Side-chain chemistry at a nanobody interface with FlgA

A protein surface that mixes carboxylates with small hydrophobic patches poses an awkward problem: a binder must cover the nonpolar groups while compensating the charged ones for any water they lose. The site considered here, on the flagellar protein FlgA from Agrobacterium fabrum, was of this kind, and the binder was a nanobody. All complexes were modelled and all outcomes were predicted from them, with nothing measured.

Target sequence: ALAPALAQAPMALVPVRTIYPGEAISPEQVKSVEVTNPNISAGYASDISEVEGMISKQTLLPGRTIPIAALREPSLVVRGTSVKLVFHIGNMTLMASGTPMSDGSLGEVVRVRNIDSGVMVSGTVMKDGTIQVMAK

Starting nanobody: EVQLLESGGGEVQPGGSLRLSCAASGFSLSIYSMHWYRQAPGKQREWVSTISYLDTIYYAESVKGRFTISRDNAKNTLYLQMSSLRAEDTAVYYCARRVAGRPRADVWGQGTLVTVKP

Structure prediction before any mutation:
Amino acid sequence: ALAPALAQAPMALVPVRTIYPGEAISPEQVKSVEVTNPNISAGYASDISEVEGMISKQTLLPGRTIPIAALREPSLVVRGTSVKLVFHIGNMTLMASGTPMSDGSLGEVVRVRNIDSGVMVSGTVMKDGTIQVMAK
Amino acid sequence: EVQLLESGGGEVQPGGSLRLSCAASGFSLSIYSMHWYRQAPGKQREWVSTISYLDTIYYAESVKGRFTISRDNAKNTLYLQMSSLRAEDTAVYYCARRVAGRPRADVWGQGTLVTVKP
Repeated sequence: ALAPALAQAPMALVPVRTIYPGEAISPEQVKSVEVTNPNISAGYASDISEVEGMISKQTLLPGRTIPIAALREPSLVVRGTSVKLVFHIGNMTLMASGTPMSDGSLGEVVRVRNIDSGVMVSGTVMKDGTIQVMAK
Repeated sequence: EVQLLESGGGEVQPGGSLRLSCAASGFSLSIYSMHWYRQAPGKQREWVSTISYLDTIYYAESVKGRFTISRDNAKNTLYLQMSSLRAEDTAVYYCARRVAGRPRADVWGQGTLVTVKP
């Protein structure tokens, strides 16, 4: 007989109700269940930290494991909305308003049309939803 | 080198309070999801609380209302304020980091022991 590991049986997160594409996942929408099939393939979410705040790309059915590949990071900026552009030039901070040409998550570079000038700029999506335009 | 170091554990009576600290070095914790986990003797590690890289806060049901997660970006430190402690809260507590765009925590602390005496 094989000596079993002393760790718990593998755990997986399953939705408690259908989660539709575009929905953000919160801890209330999932529960942890014991995996009883030792041959289940890897790639499913096993811990809250792997799903919290993620956006589902597909329909996730109750009681079924959640493929990690079915999840994406939430967007901090949305195409067509108004965002602040921040330029750091030496000791100066300049601000303008812009319209992102695409959705963007934290750390992504997105193209943004400056509303006042009409000029296209590229910048990095910051945590607060602003776009930091390269200062150098 | 990227490291997390927990502190603030100790012995406490039921109903007591402790504040755990998790000092980060080698990275700025402000742009990561940060988590607390705990592992009681003979049991599996369980998730306790998260402050996401978007500053959204989540708690396990067993600790909701009693524990408060926070971070101080100037001190590069994650905190877990624990109150109304119970015997079942006895465990080694770990902090962990998750990088946005990756599904699993990649940096873990060594843990700090919390003992709630019966």

Residues were numbered sequentially along each chain, without an antibody numbering scheme. In the starting model, the binder's CDR3 lay against target S49, E50, E52, I68 and E73. CDR2 reached target P74, L76, L106 and K127, among others, while framework residues Y37 and W47 met the region around target D47 and I48. Each round was made from the running best, initially this starting design, and compared with it.

Round 1. What R98V+A100I did, basically, was reduce predicted binding. In CDR3, R98 had formed salt bridges with target E52 and E73 and a hydrogen bond to the backbone of target S49, while A100 had only grazed E73. The variant could not be placed reliably. Valine can replace none of arginine's polar interactions, a likely cause of the loss, although the bulkier isoleucine may have contributed.

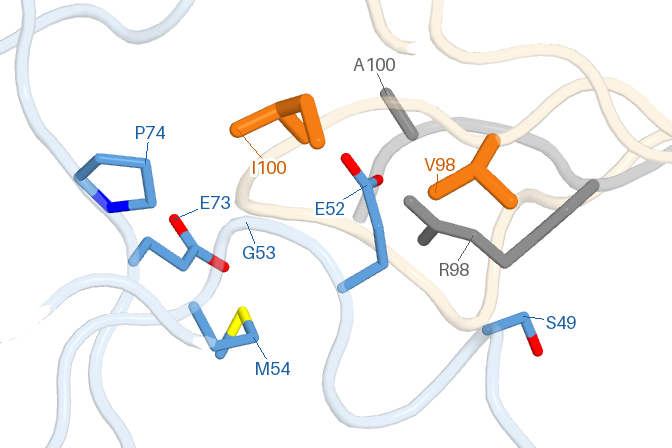
R98V+A100I is shown near target S49, E52 and E73, with old side chains in gray, new ones in orange and target residues in blue. In every panel, a dashed line is a polar contact in that particular model; some don't hold up in repeat predictions, and the text doesn't count them.

Round 2. The predicted outcome of Y53V was a less stable complex. Y53, in CDR2, had hydrogen-bonded to target E73 and rested against both E73 and L106. With valine, the model found no dependable binding arrangement. This single edit suggested that the position needed tyrosine's reach, its aromatic surface or its hydroxyl.

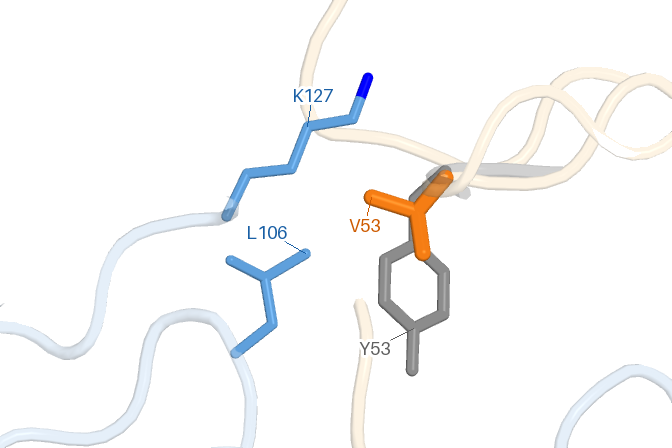
Y53V is shown near target L106 and K127, with the old binder laid onto the new pose.

Round 3. When S33N+P103H was examined, predicted binding was diminished. S33 in CDR1 had made only marginal contact with target E52, and P103 in CDR3 had leaned on target I68. The new pose was too uncertain to show which edit was responsible.

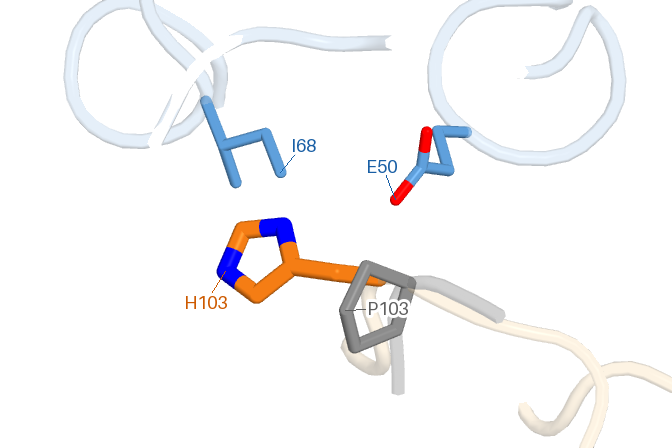
P103H is shown with target E50 and I68.

Round 4. According to the structural model, A100P+R102E increased binding, and both CDR3 edits were carried forward. Where alanine had brushed target E73, P100 lay against target L106. Binder position 102 remained at the fringe of E73, so its contacts did not explain any benefit from reversing the charge. Elsewhere, binder Y53 gained a backbone hydrogen bond to target K127, binder Y58 met target S26, and binder K64 paired with target E28. Proline may have steadied the loop, but neither edit was tested alone.

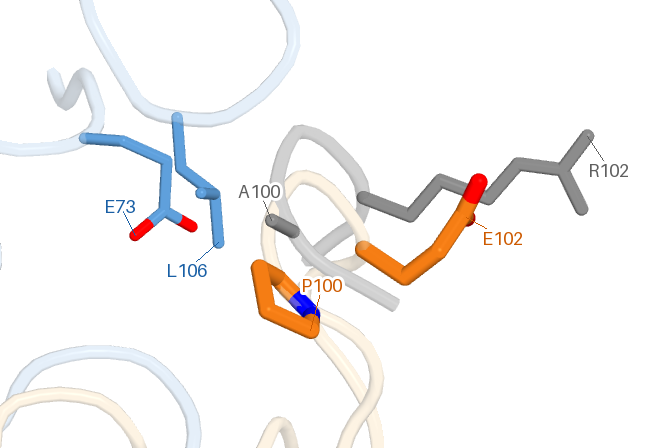
A100P+R102E is shown with target E73 and L106.

Round 5. Within the binder, P103H+A105P left predicted affinity about the same, and the pair was not kept. In CDR3, H103 retained proline's contact with target I68, added packing against target E50, and made backbone hydrogen bonds with target S49 and E50. P105 settled against S49, where alanine had lacked a steady partner. Among other changes, binder Y53 lost its hydrogen bond to target K127 and binder K64 lost its salt bridge, so gains and losses may have cancelled.

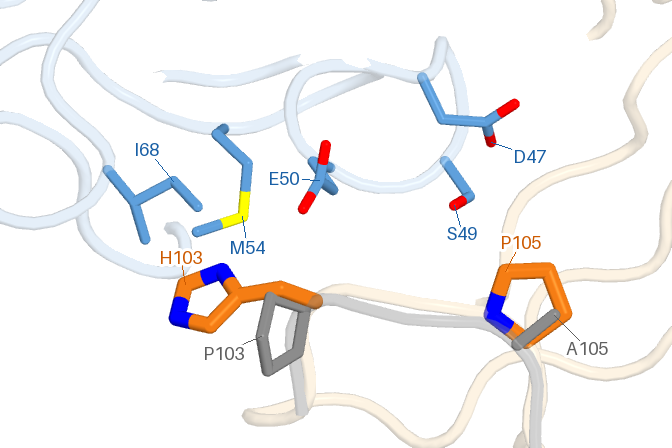
P103H+A105P is shown near target S49, E50 and I68.

Round 6. What A105P did on its own was boost predicted binding, and it joined the running best. Proline again supplied a contact with target S49 that alanine had not made, and its ring may also have restrained the end of CDR3. Comparison with round 5 implied that P103H had cancelled this benefit despite its added hydrogen bonds.

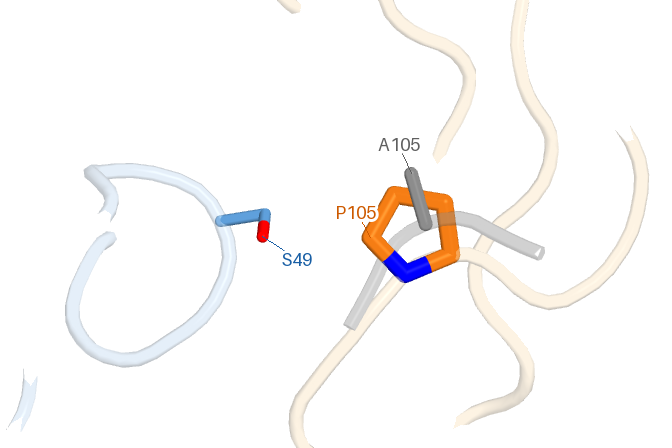
A105P is shown beside target S49.

Round 7. The computed outcome of P100A+E102R+P103H was a much less stable complex. Binder A100 lay against target L106, which proline had by then only skimmed, and R102 stayed as peripheral to target E73 as glutamate had been. H103 touched target L71 as well as I68. However, binder R98 and P105 lost their packing against target S49, and binder L54 left target P74. Undoing the round 4 edits while adding histidine may have changed how CDR3 was seated.

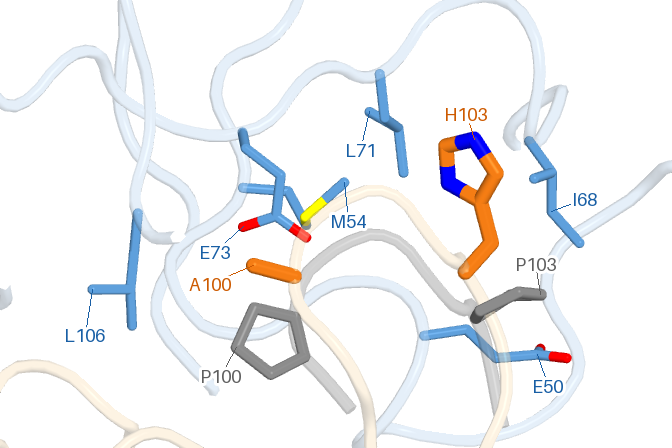
P100A+P103H is shown near target I68, L71, E73 and L106.

Round 8. With I31Q+T50R+P103Y, modelled binding was diminished. Q31 in CDR1 made fuller contact with target L106. In CDR2, R50 exchanged threonine's packing against target E52 for hydrogen bonds to the backbone of target S49, E50 and E52. Binder Y103 left target I68 for a wider surface including V51, M54 and L71. The pose shifted, and binder S30, H35 and Y37 lost interactions with target K127, S49 and D47, respectively. The larger side chains apparently made their new contacts at the expense of established ones.

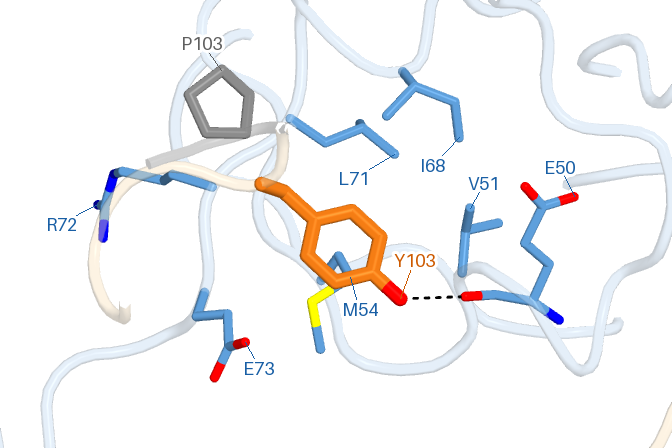
P103Y is shown near target E50, V51, M54, I68 and L71, with the old binder laid onto the new pose.

Round 9. According to the model, Y53D+R98I+G101H greatly decreased binding. All the original residues had engaged target E73: Y53 by a hydrogen bond, R98 by a salt bridge and G101 through its backbone. No trustworthy pose emerged for the variant. Removing a cation and adding an anion near this glutamate was plausibly costly, and histidine may not have suited glycine's backbone shape, but these effects could not be separated.

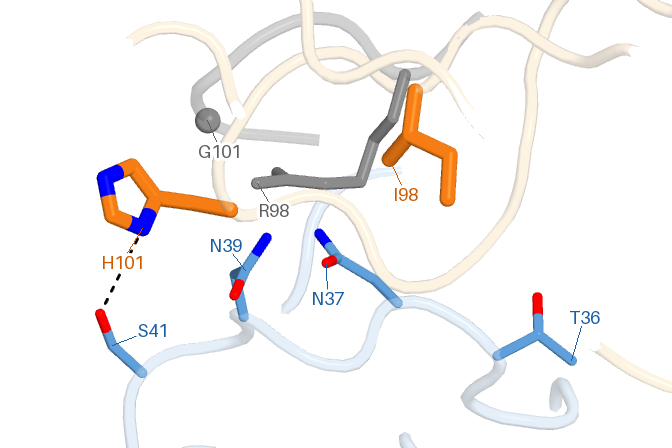
R98I+G101H is shown near target T36, N37, N39 and S41, with the old binder laid onto the new pose.

Round 10. Within the binder's CDR3, R104H decreased predicted affinity. Arginine had lain along target E50 and formed a salt bridge with it. Histidine kept the packing but offered a hydrogen bond instead, and binder P103 lost contact with target I68. A shorter, mostly neutral side chain was probably a poorer partner for the carboxylate, and new framework contacts with target P4 and L6 did not compensate.

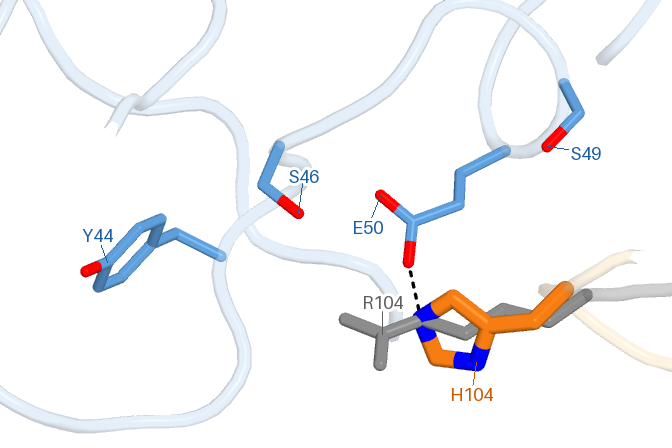
R104H is shown with target Y44, S46, S49 and E50.

Round 11. What S52D+P103H did was reduce predicted binding. In CDR2, a serine at the edge of target E52 became an aspartate close to that glutamate, presumably causing repulsion. Binder H103 made the same contacts as in round 5, while binder Y37 lost its packing against target D47. Because histidine had already looked unfavorable, the loss could not be assigned to aspartate alone.

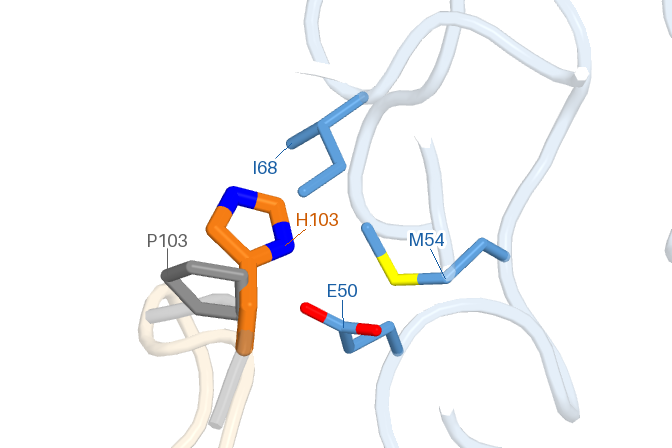
P103H is shown with target E50, M54 and I68.

Round 12. The predicted outcome of R104F was a strongly destabilized complex. Phenylalanine could not preserve this CDR3 arginine's salt bridge to target E50, and the binder's placement became uncertain. Together with round 10, this suggested an order of preference opposite E50: a cation, then a polar ring, then a nonpolar ring.

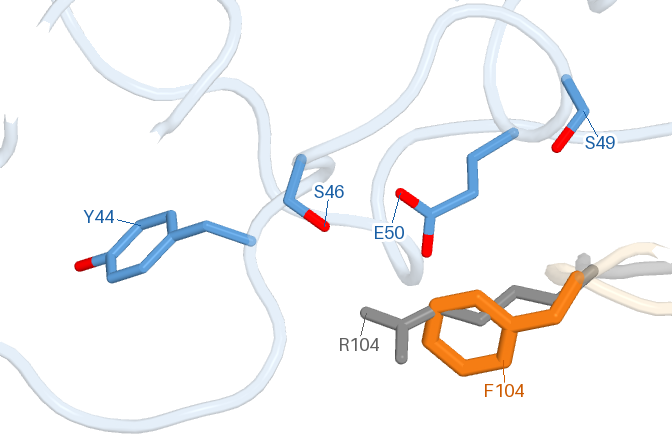
R104F is shown with target Y44, S46, S49 and E50.

Round 13. When S30D+I31F+P105A was examined, computed binding was essentially unaffected, and the running best stood. In CDR1, D30 kept serine's backbone hydrogen bond to target K127 and added a salt bridge. F31 also rested on K127, whereas isoleucine had grazed target L106. Meanwhile, A105 gave up proline's contact with target S49, and binder D55 and R98 lost salt bridges to target K127 and E52, respectively. The CDR1 gains may have balanced these losses.

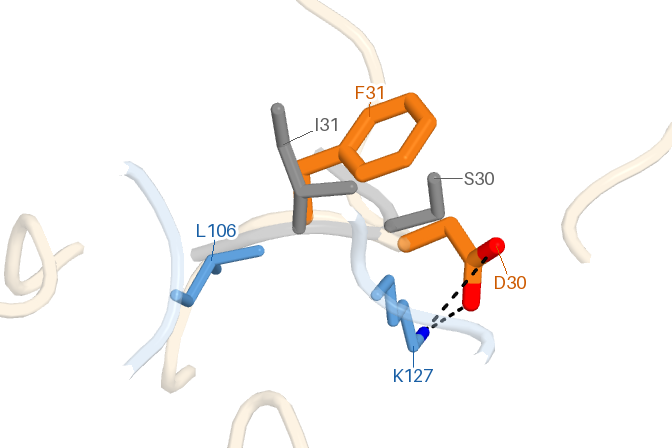
S30D+I31F is shown with target L106 and K127.

Round 14. According to the structural model, S33N+E102R sharply decreased binding. Binder S33 and E102 had been in faint contact with target E52 and E73, respectively, and neither replacement found a steady partner. Target E52 lost its salt bridge with binder R98 and hydrogen-bonded to binder H35 and T50, while binder Y53 lost packing against target E73. These changes did not readily explain so large a drop, and the effect may have been indirect.

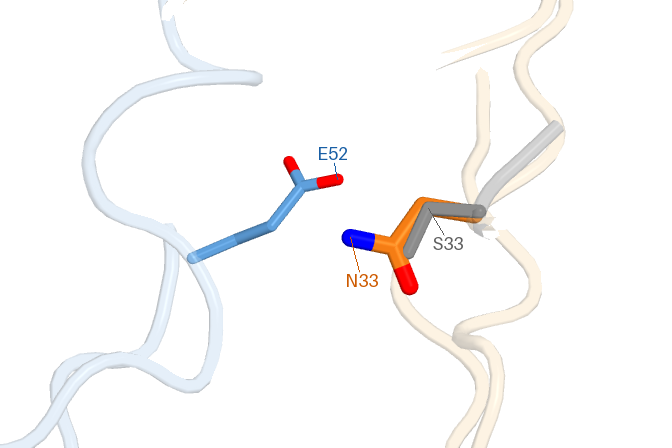
S33N is shown beside target E52.

Round 15. Within the binder, Y32A+S52N+P103K increased predicted affinity, and all three edits were carried forward. CDR1 position 32 had no lasting target contact before or after. In CDR2, N52 turned serine's slight contact with target E52 into a hydrogen bond, which an amide can donate without the repulsion expected of aspartate. In CDR3, K103 maintained the contact with target I68, presumably through its aliphatic stem. The gain came although binder R98 lost its salt bridge to target E52, and no single edit could be credited.

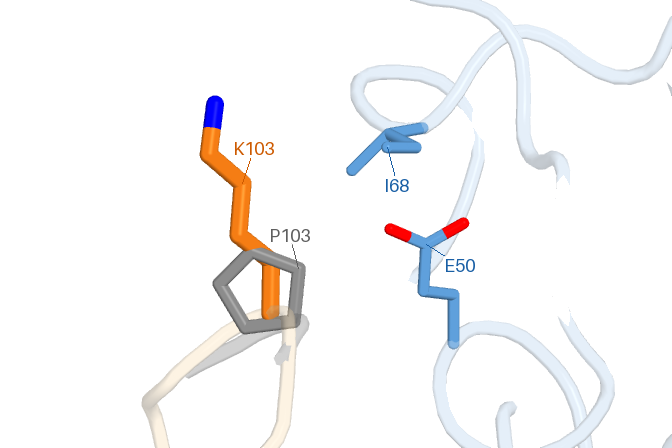
P103K is shown with target E50 and I68.

Round 16. What S30D did, basically, was leave predicted binding as it was, so it was not kept. This CDR1 aspartate preserved the backbone hydrogen bond to target K127 and added packing and a salt bridge, while binder L54 lost contact with target L76. The new ion pair may have repaid little more than the cost of shedding water.

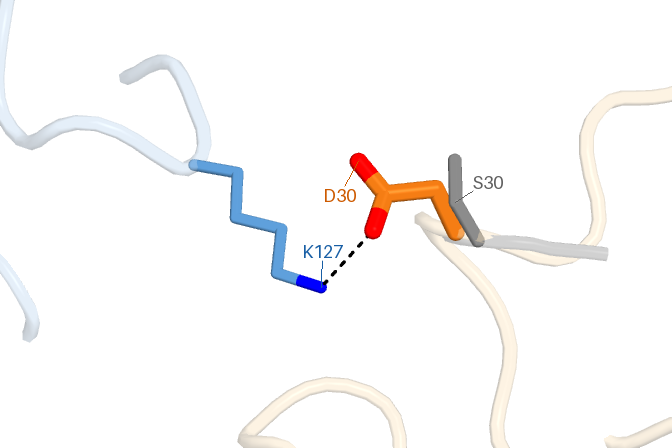
S30D is shown beside target K127.

The best design overall came from round 15. It carried Y32A+S52N+A100P+R102E+P103K+A105P, had a confidently modelled interface, and was predicted to bind far better than the start.

Final nanobody: EVQLLESGGGEVQPGGSLRLSCAASGFSLSIASMHWYRQAPGKQREWVSTINYLDTIYYAESVKGRFTISRDNAKNTLYLQMSSLRAEDTAVYYCARRVPGEKRPDVWGQGTLVTVKP

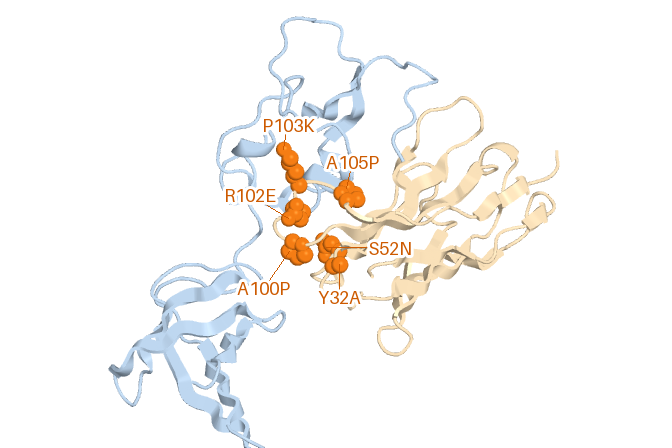
The final complex is shown with the target in pale blue, the binder in pale orange and the side chains that differ from the start as orange spheres.

The predictions favored a binder that met the target's carboxylates with cations and hydrogen-bond donors. Single edits supported arginine at binder position 104 against target E50, tyrosine at 53 against target E73 and L106, and proline at 105 against target S49. Combined edits supported arginine at binder position 98 facing target E73, asparagine at 52 facing target E52, lysine at 103 on target I68, and the binder's P100 and E102 together. Binder Y37, W47, L54, D55 and Y58 supplied surrounding contacts but were never varied.

The predictions disfavored replacing the binder's R98, R104 or Y53 with nonpolar side chains. Variants with aspartate beside target E52, asparagine at binder position 33 or an aromatic ring at binder position 103 never came out ahead, although each carried other edits too. Extra contacts alone were a poor guide, and the favored designs kept the existing polar interactions with target E73 and the pose that supported them.